# Substitutions in a minibinder against a GrlR family protein

The starting design is a 91-residue minibinder modelled against the strands and adjoining loops of a GrlR family regulatory protein from Cognatishimia. All structures and binding outcomes here come from computation, not experiment.

Target sequence: MAHPTDGYYEVNFASNVGNVGAGKLTMKDLTISGVDVGFLYDGAFQELKDDEYTGHVELRQHNKDMESVFGDFQTYKLMLKGQIRDGKAELSATMVGQEDLSLSVQMSRVSTHRRPRGF

Starting binder: SKKFKFYLDEDEDEEVIAEEILEYIKEEFGVSSPEELVRKVREYMKGENAPDLSDEAVLALFLIRYLGIQDLDLIMRVVERFEELYEEEEQ

Binder helix 4 supplies much of the interface. Its M76 lies against target Y8, K24, L25, T26, G34 and V35, and its L72 against V35 and D36. Binder D73 hydrogen-bonds to target Y8 and forms salt bridges with K24 and R115, while binder E87 pairs with target K28.

On binder helix 3, E56, L61 and I64 meet target S33, L40 and H62, respectively. Binder S54 hydrogen-bonds to target D42, and binder D13 and E14 pair with target R114 and R115. Every substitution below is made in the binder, on the running best.

## Trial 1: A60→V and D73→L

A60 grazes target L40, and D73 bonds with target Y8, K24 and R115. The pair is predicted to diminish binding and is dropped. No reliable pose emerges. Removing an acid from basic surroundings may be responsible, but the two effects cannot be separated.

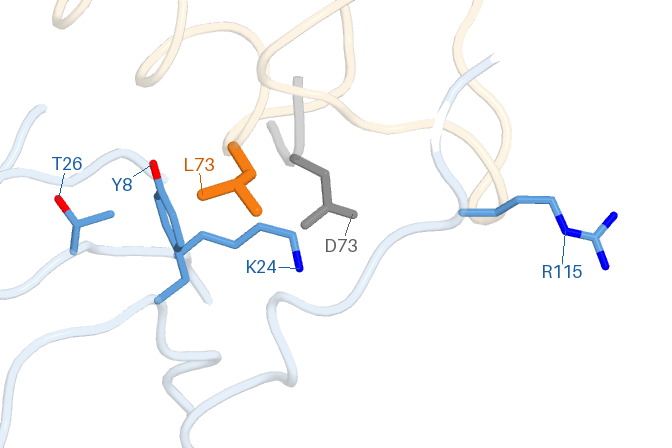
D73→L, with the old side chain in gray, the new one in orange, and target Y8, K24, T26 and R115 in blue. Here and below, any dashes link polar atoms that lie close in one sampled model; the description keeps to bonds found in a majority of the models.

## Trial 2: D11→W and D73→E

Loop residue D11 has no lasting target contact, whereas D73 engages target Y8, K24 and R115. Predicted binding is essentially unchanged, and neither substitution is kept. W11 stays free, and E73 touches target Y8 and K24 without the former polar bonds. Retaining the charge may matter more than its exact geometry.

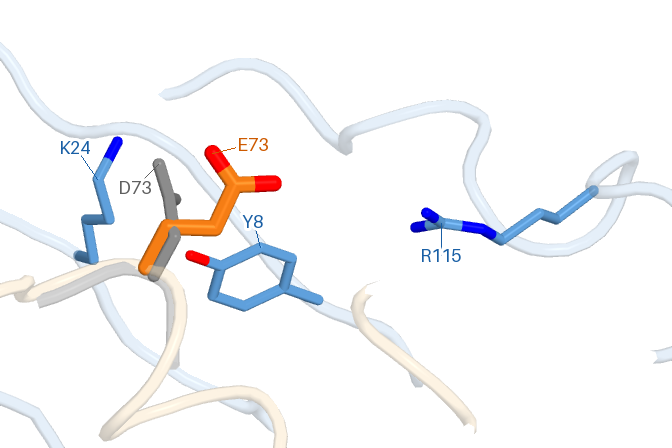
D73→E beside target Y8, K24 and R115.

## Trial 3: E83→R

E83, on helix 4, only brushes target T26 and K28. Arginine is predicted to boost binding and is carried forward. R83 rests against target K28, binder R77 and E80 gain contacts with target H113, and binder L72 reaches target K24, although binder M76 and E87 lose some packing. The benefit may come from this resettling of the helix.

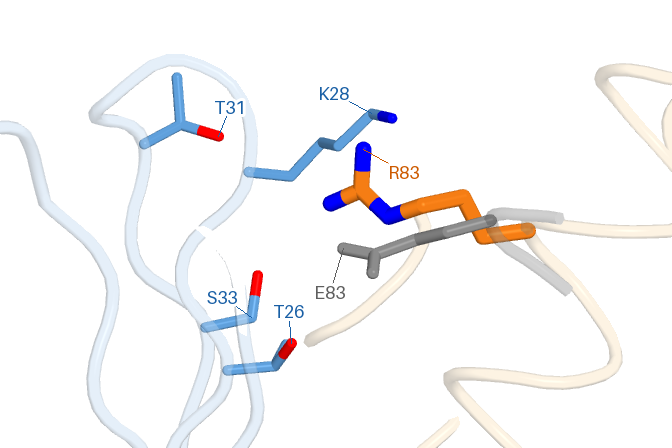
E83→R near target T26, K28, T31 and S33.

## Trial 4: E14→W and D71→W

E14 now leans on target R114, while loop residue D71 has no steady partner. The modelled interaction gets much weaker, and both are discarded. The variant cannot be placed with confidence. Trading two acids for bulky rings may suit this arginine-rich site poorly.

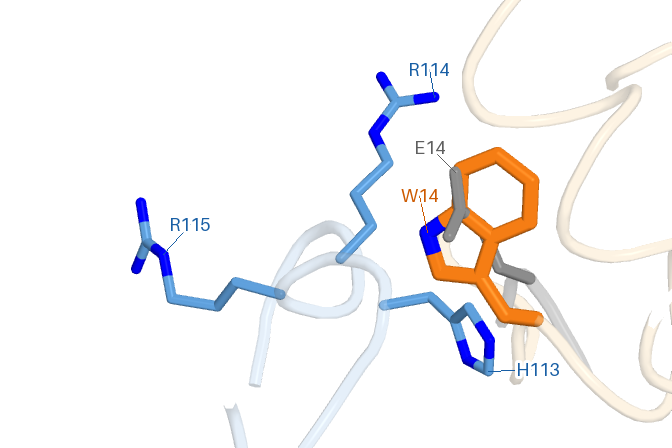
E14→W, with the variant superimposed on the earlier pose, near target H113, R114 and R115.

## Trial 5: D11→L and I64→L

D11 lies off the interface, and I64 touches target H62. The combination is computed to be unfavorable and is not kept. L64 still meets H62, but the binder shifts, losing its recently gained contacts with target K24 and H113. The shape of isoleucine may help set the pose.

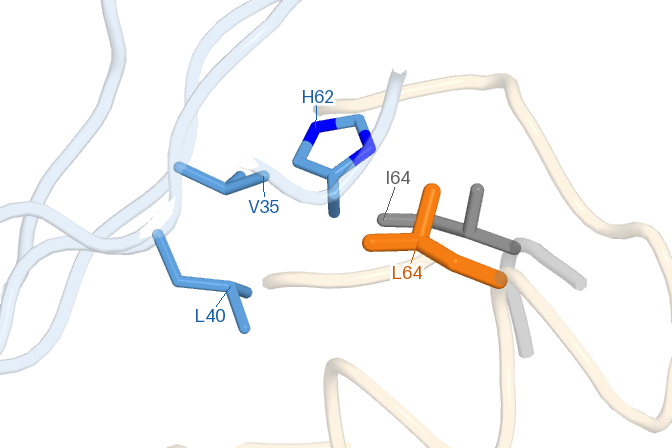
I64→L with target V35, L40 and H62.

## Trial 6: L53→Q

Loop residue L53 rests on target R60. Predicted binding is reduced, so leucine stays. Q53 keeps the contact, and binder D11 gains a backbone hydrogen bond to target R117. A polar amide may cover the hydrocarbon stem of R60 less well.

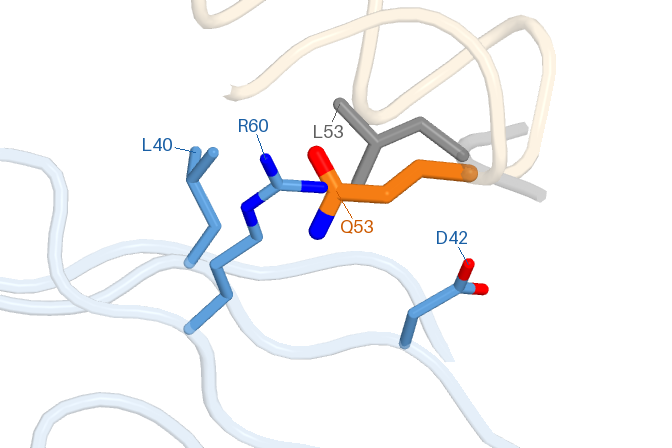
L53→Q near target L40, D42 and R60.

## Trial 7: L72→Q

L72 sits against target K24, V35 and D36. Glutamine is predicted to be strongly deleterious and is rejected. Q72 keeps V35 and D36 but loses K24, and binder E80 trades its hydrogen bond to target H113 for contact with T26. The patch around target V35 probably favors a nonpolar partner.

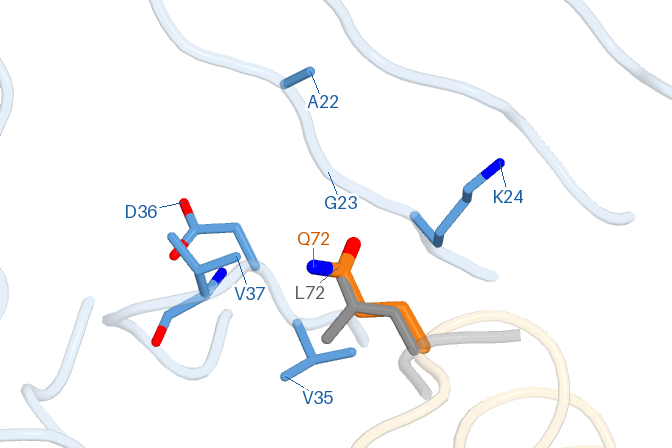
L72→Q against target K24, V35, D36 and V37.

## Trial 8: L53→F and S54→A

L53 contacts target R60, and S54 bonds to target D42 through both backbone and side chain. The modelled interaction gets weaker, and the running best stands. F53 spreads over target L40, D42, E58 and R60, while A54 keeps only the backbone bond. Helix 4 also exchanges contacts with target H113 for bonds to T26. Losing the serine hydroxyl may outweigh the added packing.

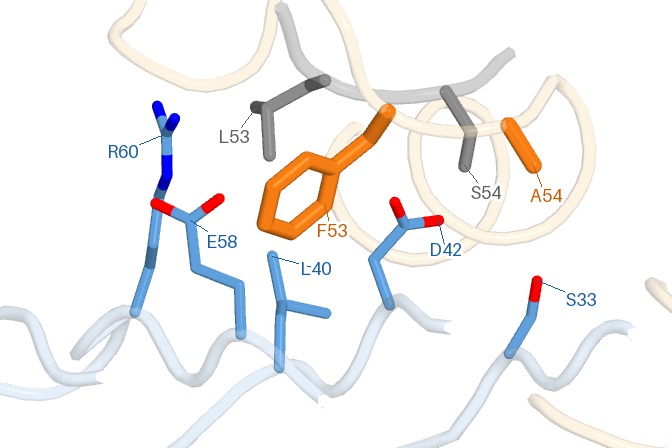
L53→F and S54→A with target L40, D42, E58 and R60.

## Trial 9: L72→E and D73→Q

L72 covers target K24, V35 and D36, and D73 engages target Y8, K24 and H113. Predicted binding is greatly reduced, and neither is retained. E72 bonds to the backbone of target V37 but leaves K24, while Q73 merely touches K24. Placing an acid beside target D36 and removing one beside K24 could both be costly.

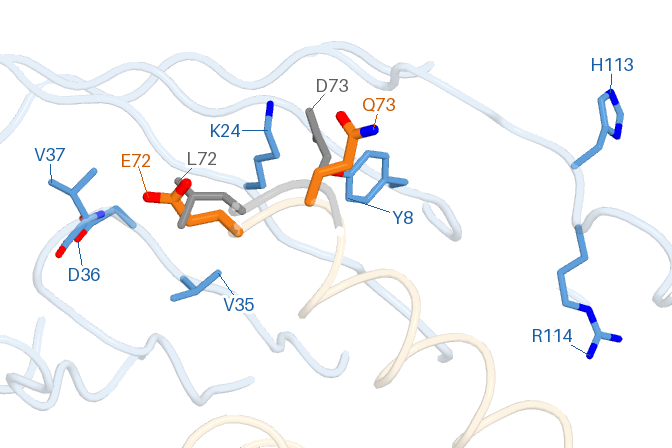
L72→E and D73→Q among target Y8, K24, V35, D36 and V37.

## Trial 10: R65→K and E80→M

R65 hydrogen-bonds to the backbone of target H62, and E80 to target H113. The pair is predicted to be beneficial and joins the running best. K65 has no lasting contact, whereas M80 lies across target Y8, T26 and T112. This extended packing plausibly offsets the lost bonds, although neither substitution is tested alone.

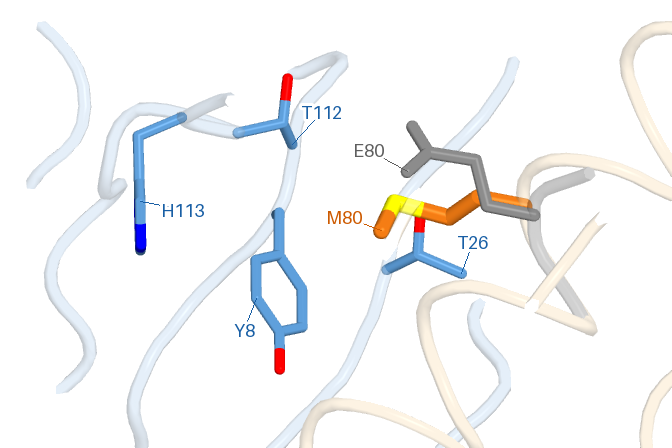
E80→M with target Y8, T26, T112 and H113.

## Trial 11: L72→I and M76→N

L72 meets target K24, V35 and D36, and M76 covers the strands around target Y8, T26 and G34. The result is computed to be highly unfavorable and is discarded. I72 keeps its partners and adds target V37, but N76 reaches only target Y8 and K24. The short, polar asparagine is the likelier cause, since it leaves much of that surface.

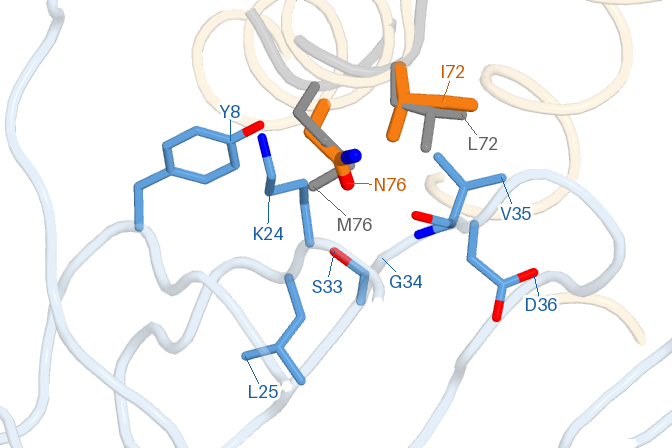
L72→I and M76→N over target Y8, K24, L25, G34 and V35.

## Trial 12: D11→S and L53→Y

D11 has no stable partner, and L53 lies on target R60. Predicted binding is improved, and both are carried forward. S11 remains unengaged, Y53 stays on R60, and binder D52 gains a salt bridge and a backbone hydrogen bond to the same arginine. Tyrosine may position this loop better, though a contribution from S11 is not excluded.

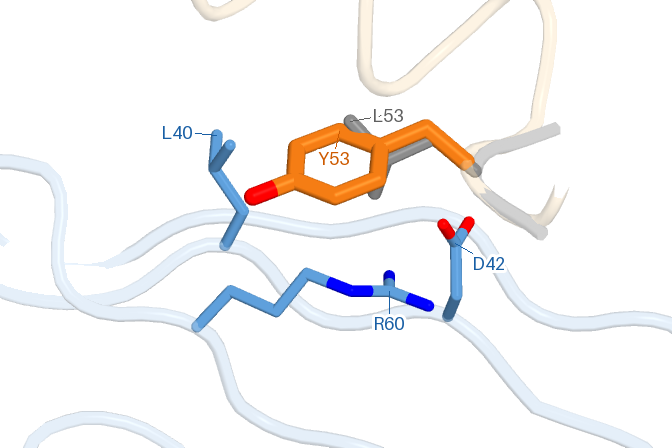
L53→Y beside target L40, D42 and R60.

## Trial 13: E14→D and D73→I

E14 now pairs with target R117, and D73 bonds with target Y8, K24 and R115. The modelled interaction gets far weaker, so both are dropped. D14 switches to R115, I73 touches Y8 and K24 without polar bonds, and binder M80 loses target T112. Loss of charge at position 73 is again a plausible cause.

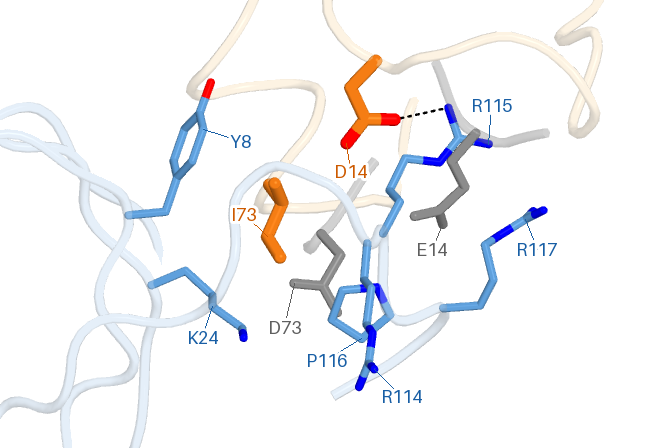
E14→D and D73→I with target Y8, K24, R115 and R117.

## Trial 14: L72→Q

In the updated running best, L72 still contacts target K24, V35 and D36. Glutamine is predicted to diminish binding sharply and is rejected. Q72 again loses K24, while binder E10 gains a backbone bond to target R117. The repeat suggests that the intervening substitutions do not relieve the need for nonpolar packing here.

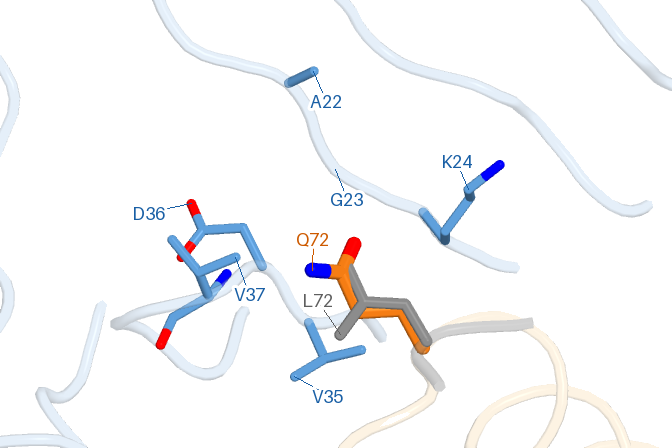
L72→Q near target K24, V35, D36 and V37.

## Trial 15: L72→D and R83→F

L72 occupies its patch around target V35, while R83 now only skims target K28. The pair is predicted to be severely deleterious and is not kept. D72 touches target D36 and bonds to the V37 backbone, and F83 grazes target Y8. The binder shifts, and its M80 loses target T26 and T112. A short acid probably cannot replace leucine as an anchor, though F83 may share the cost.

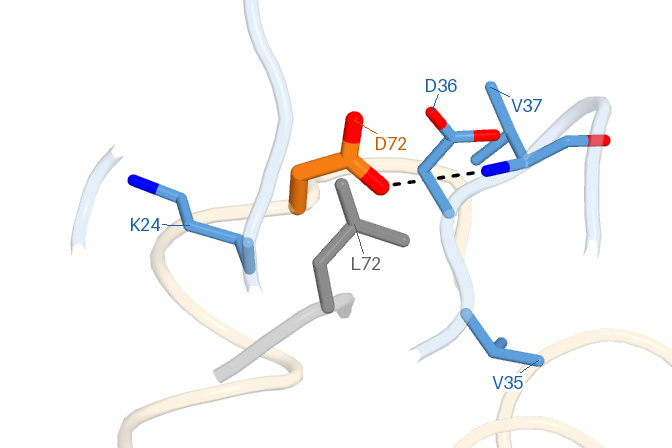
L72→D with target K24, V35, D36 and V37.

## Trial 16: R77→Y

R77 hydrogen-bonds to the backbone of target T112 and H113. Tyrosine is predicted to be neutral, and arginine stays. Y77 rests on target Y8 and T112, apparently exchanging polar bonds for packing of similar value.

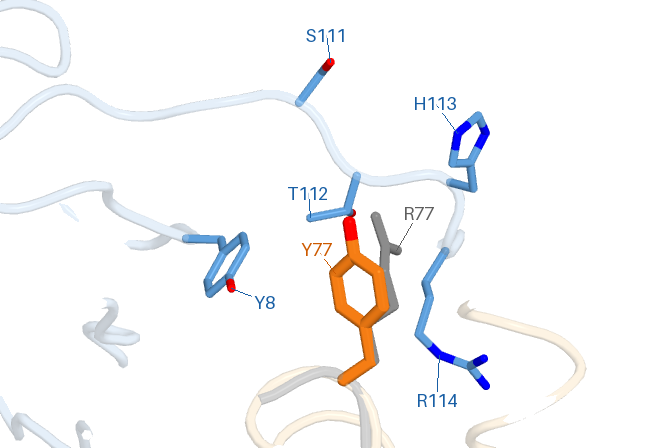
R77→Y beside target Y8, T112 and H113.

## Trial 17: R81→E

R81, on helix 4, makes no persistent target contact. The charge reversal is computed to be unfavorable and is dropped. E81 is also unengaged, while binder E14 and K65 gain contacts with target R114 and H62. These contacts do not explain the result.

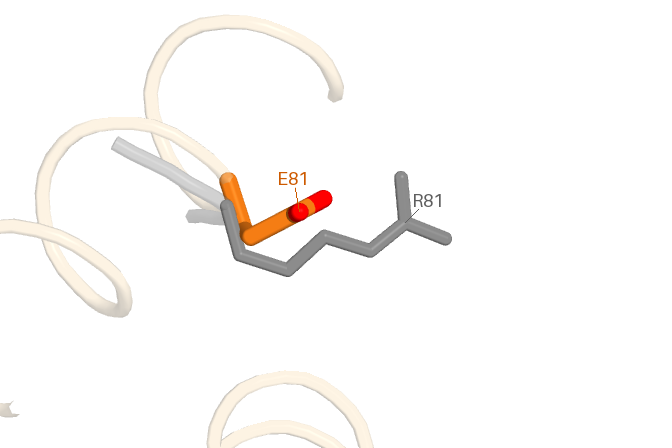
R81→E, with no target residue near enough to draw.

## Trial 18: L61→Y

L61, on helix 3, lies against target L40. Predicted binding is reduced, and leucine is retained. Y61 reaches target H62 as well as L40, but binder D52 loses its salt bridge to target R60. The larger ring may disturb the neighboring fit.

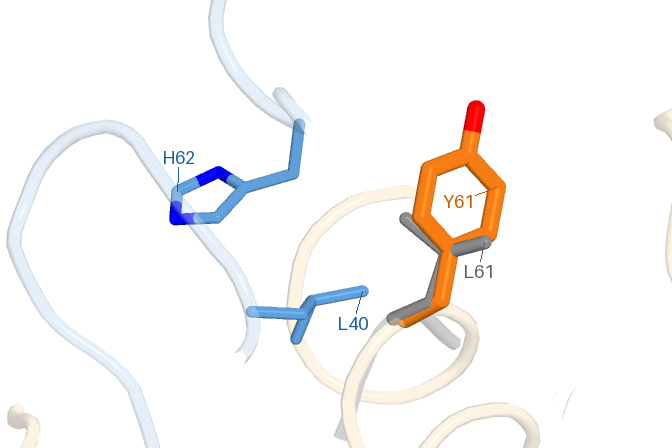
L61→Y with target L40 and H62.

## Trial 19: A57→F

A57 lightly touches target L40 and D42. The modelled interaction gets much weaker, and alanine stays. F57 presses on target L40 and R60, while binder D52 loses its backbone bond to R60 and binder L72 loses target K24. The ring probably needs more room than this position offers.

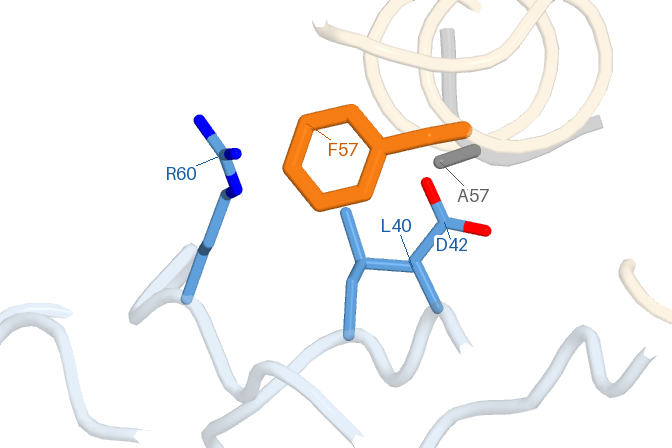
A57→F near target L40, D42 and R60.

## Final design: D11→S, L53→Y, R65→K, E80→M and E83→R

The overall best is the design from trial 12. Its interface is modelled with confidence, and its predicted binding is greatly improved over the start.

Final binder: SKKFKFYLDESEDEEVIAEEILEYIKEEFGVSSPEELVRKVREYMKGENAPDYSDEAVLALFLIKYLGIQDLDLIMRVVMRFRELYEEEEQ

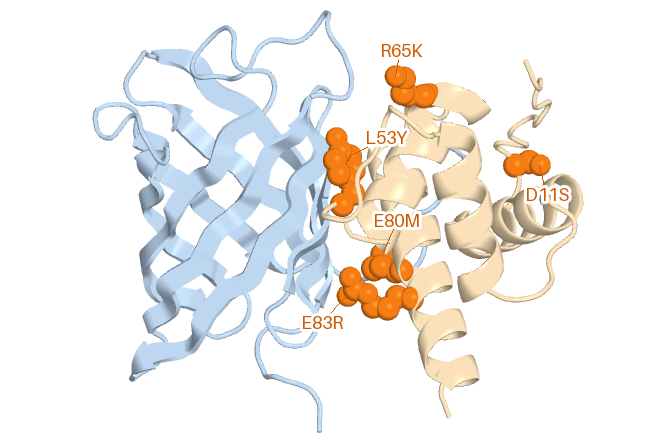
The final complex, with the target in pale blue, the binder in pale orange and the substituted side chains as orange spheres.

The predictions favor a nonpolar ridge on binder helix 4, with L72, M76 and M80 covering the target strands around Y8, T26 and V35. Beside it they favor an acid at binder position 73, near target K24 and R115. Arginine is preferred to glutamate at binder position 83, and position 77 accepts arginine or tyrosine. In the binder loop, the favored arrangement has D52 and Y53 on target R60, and S54 bonded to target D42. Along binder helix 3, it has a small A57 and aliphatic L61 and I64.

The clearest things to avoid, by these predictions, are a polar residue at binder position 72 and a bulky ring at 57. Glutamine at 53, tyrosine at 61 and glutamate at 81 are also disfavored. Paired substitutions argue, less directly, against losing the charge at 73, the methionine at 76 or the hydroxyl at 54, and against replacing the acids at 14 and 71 with tryptophan.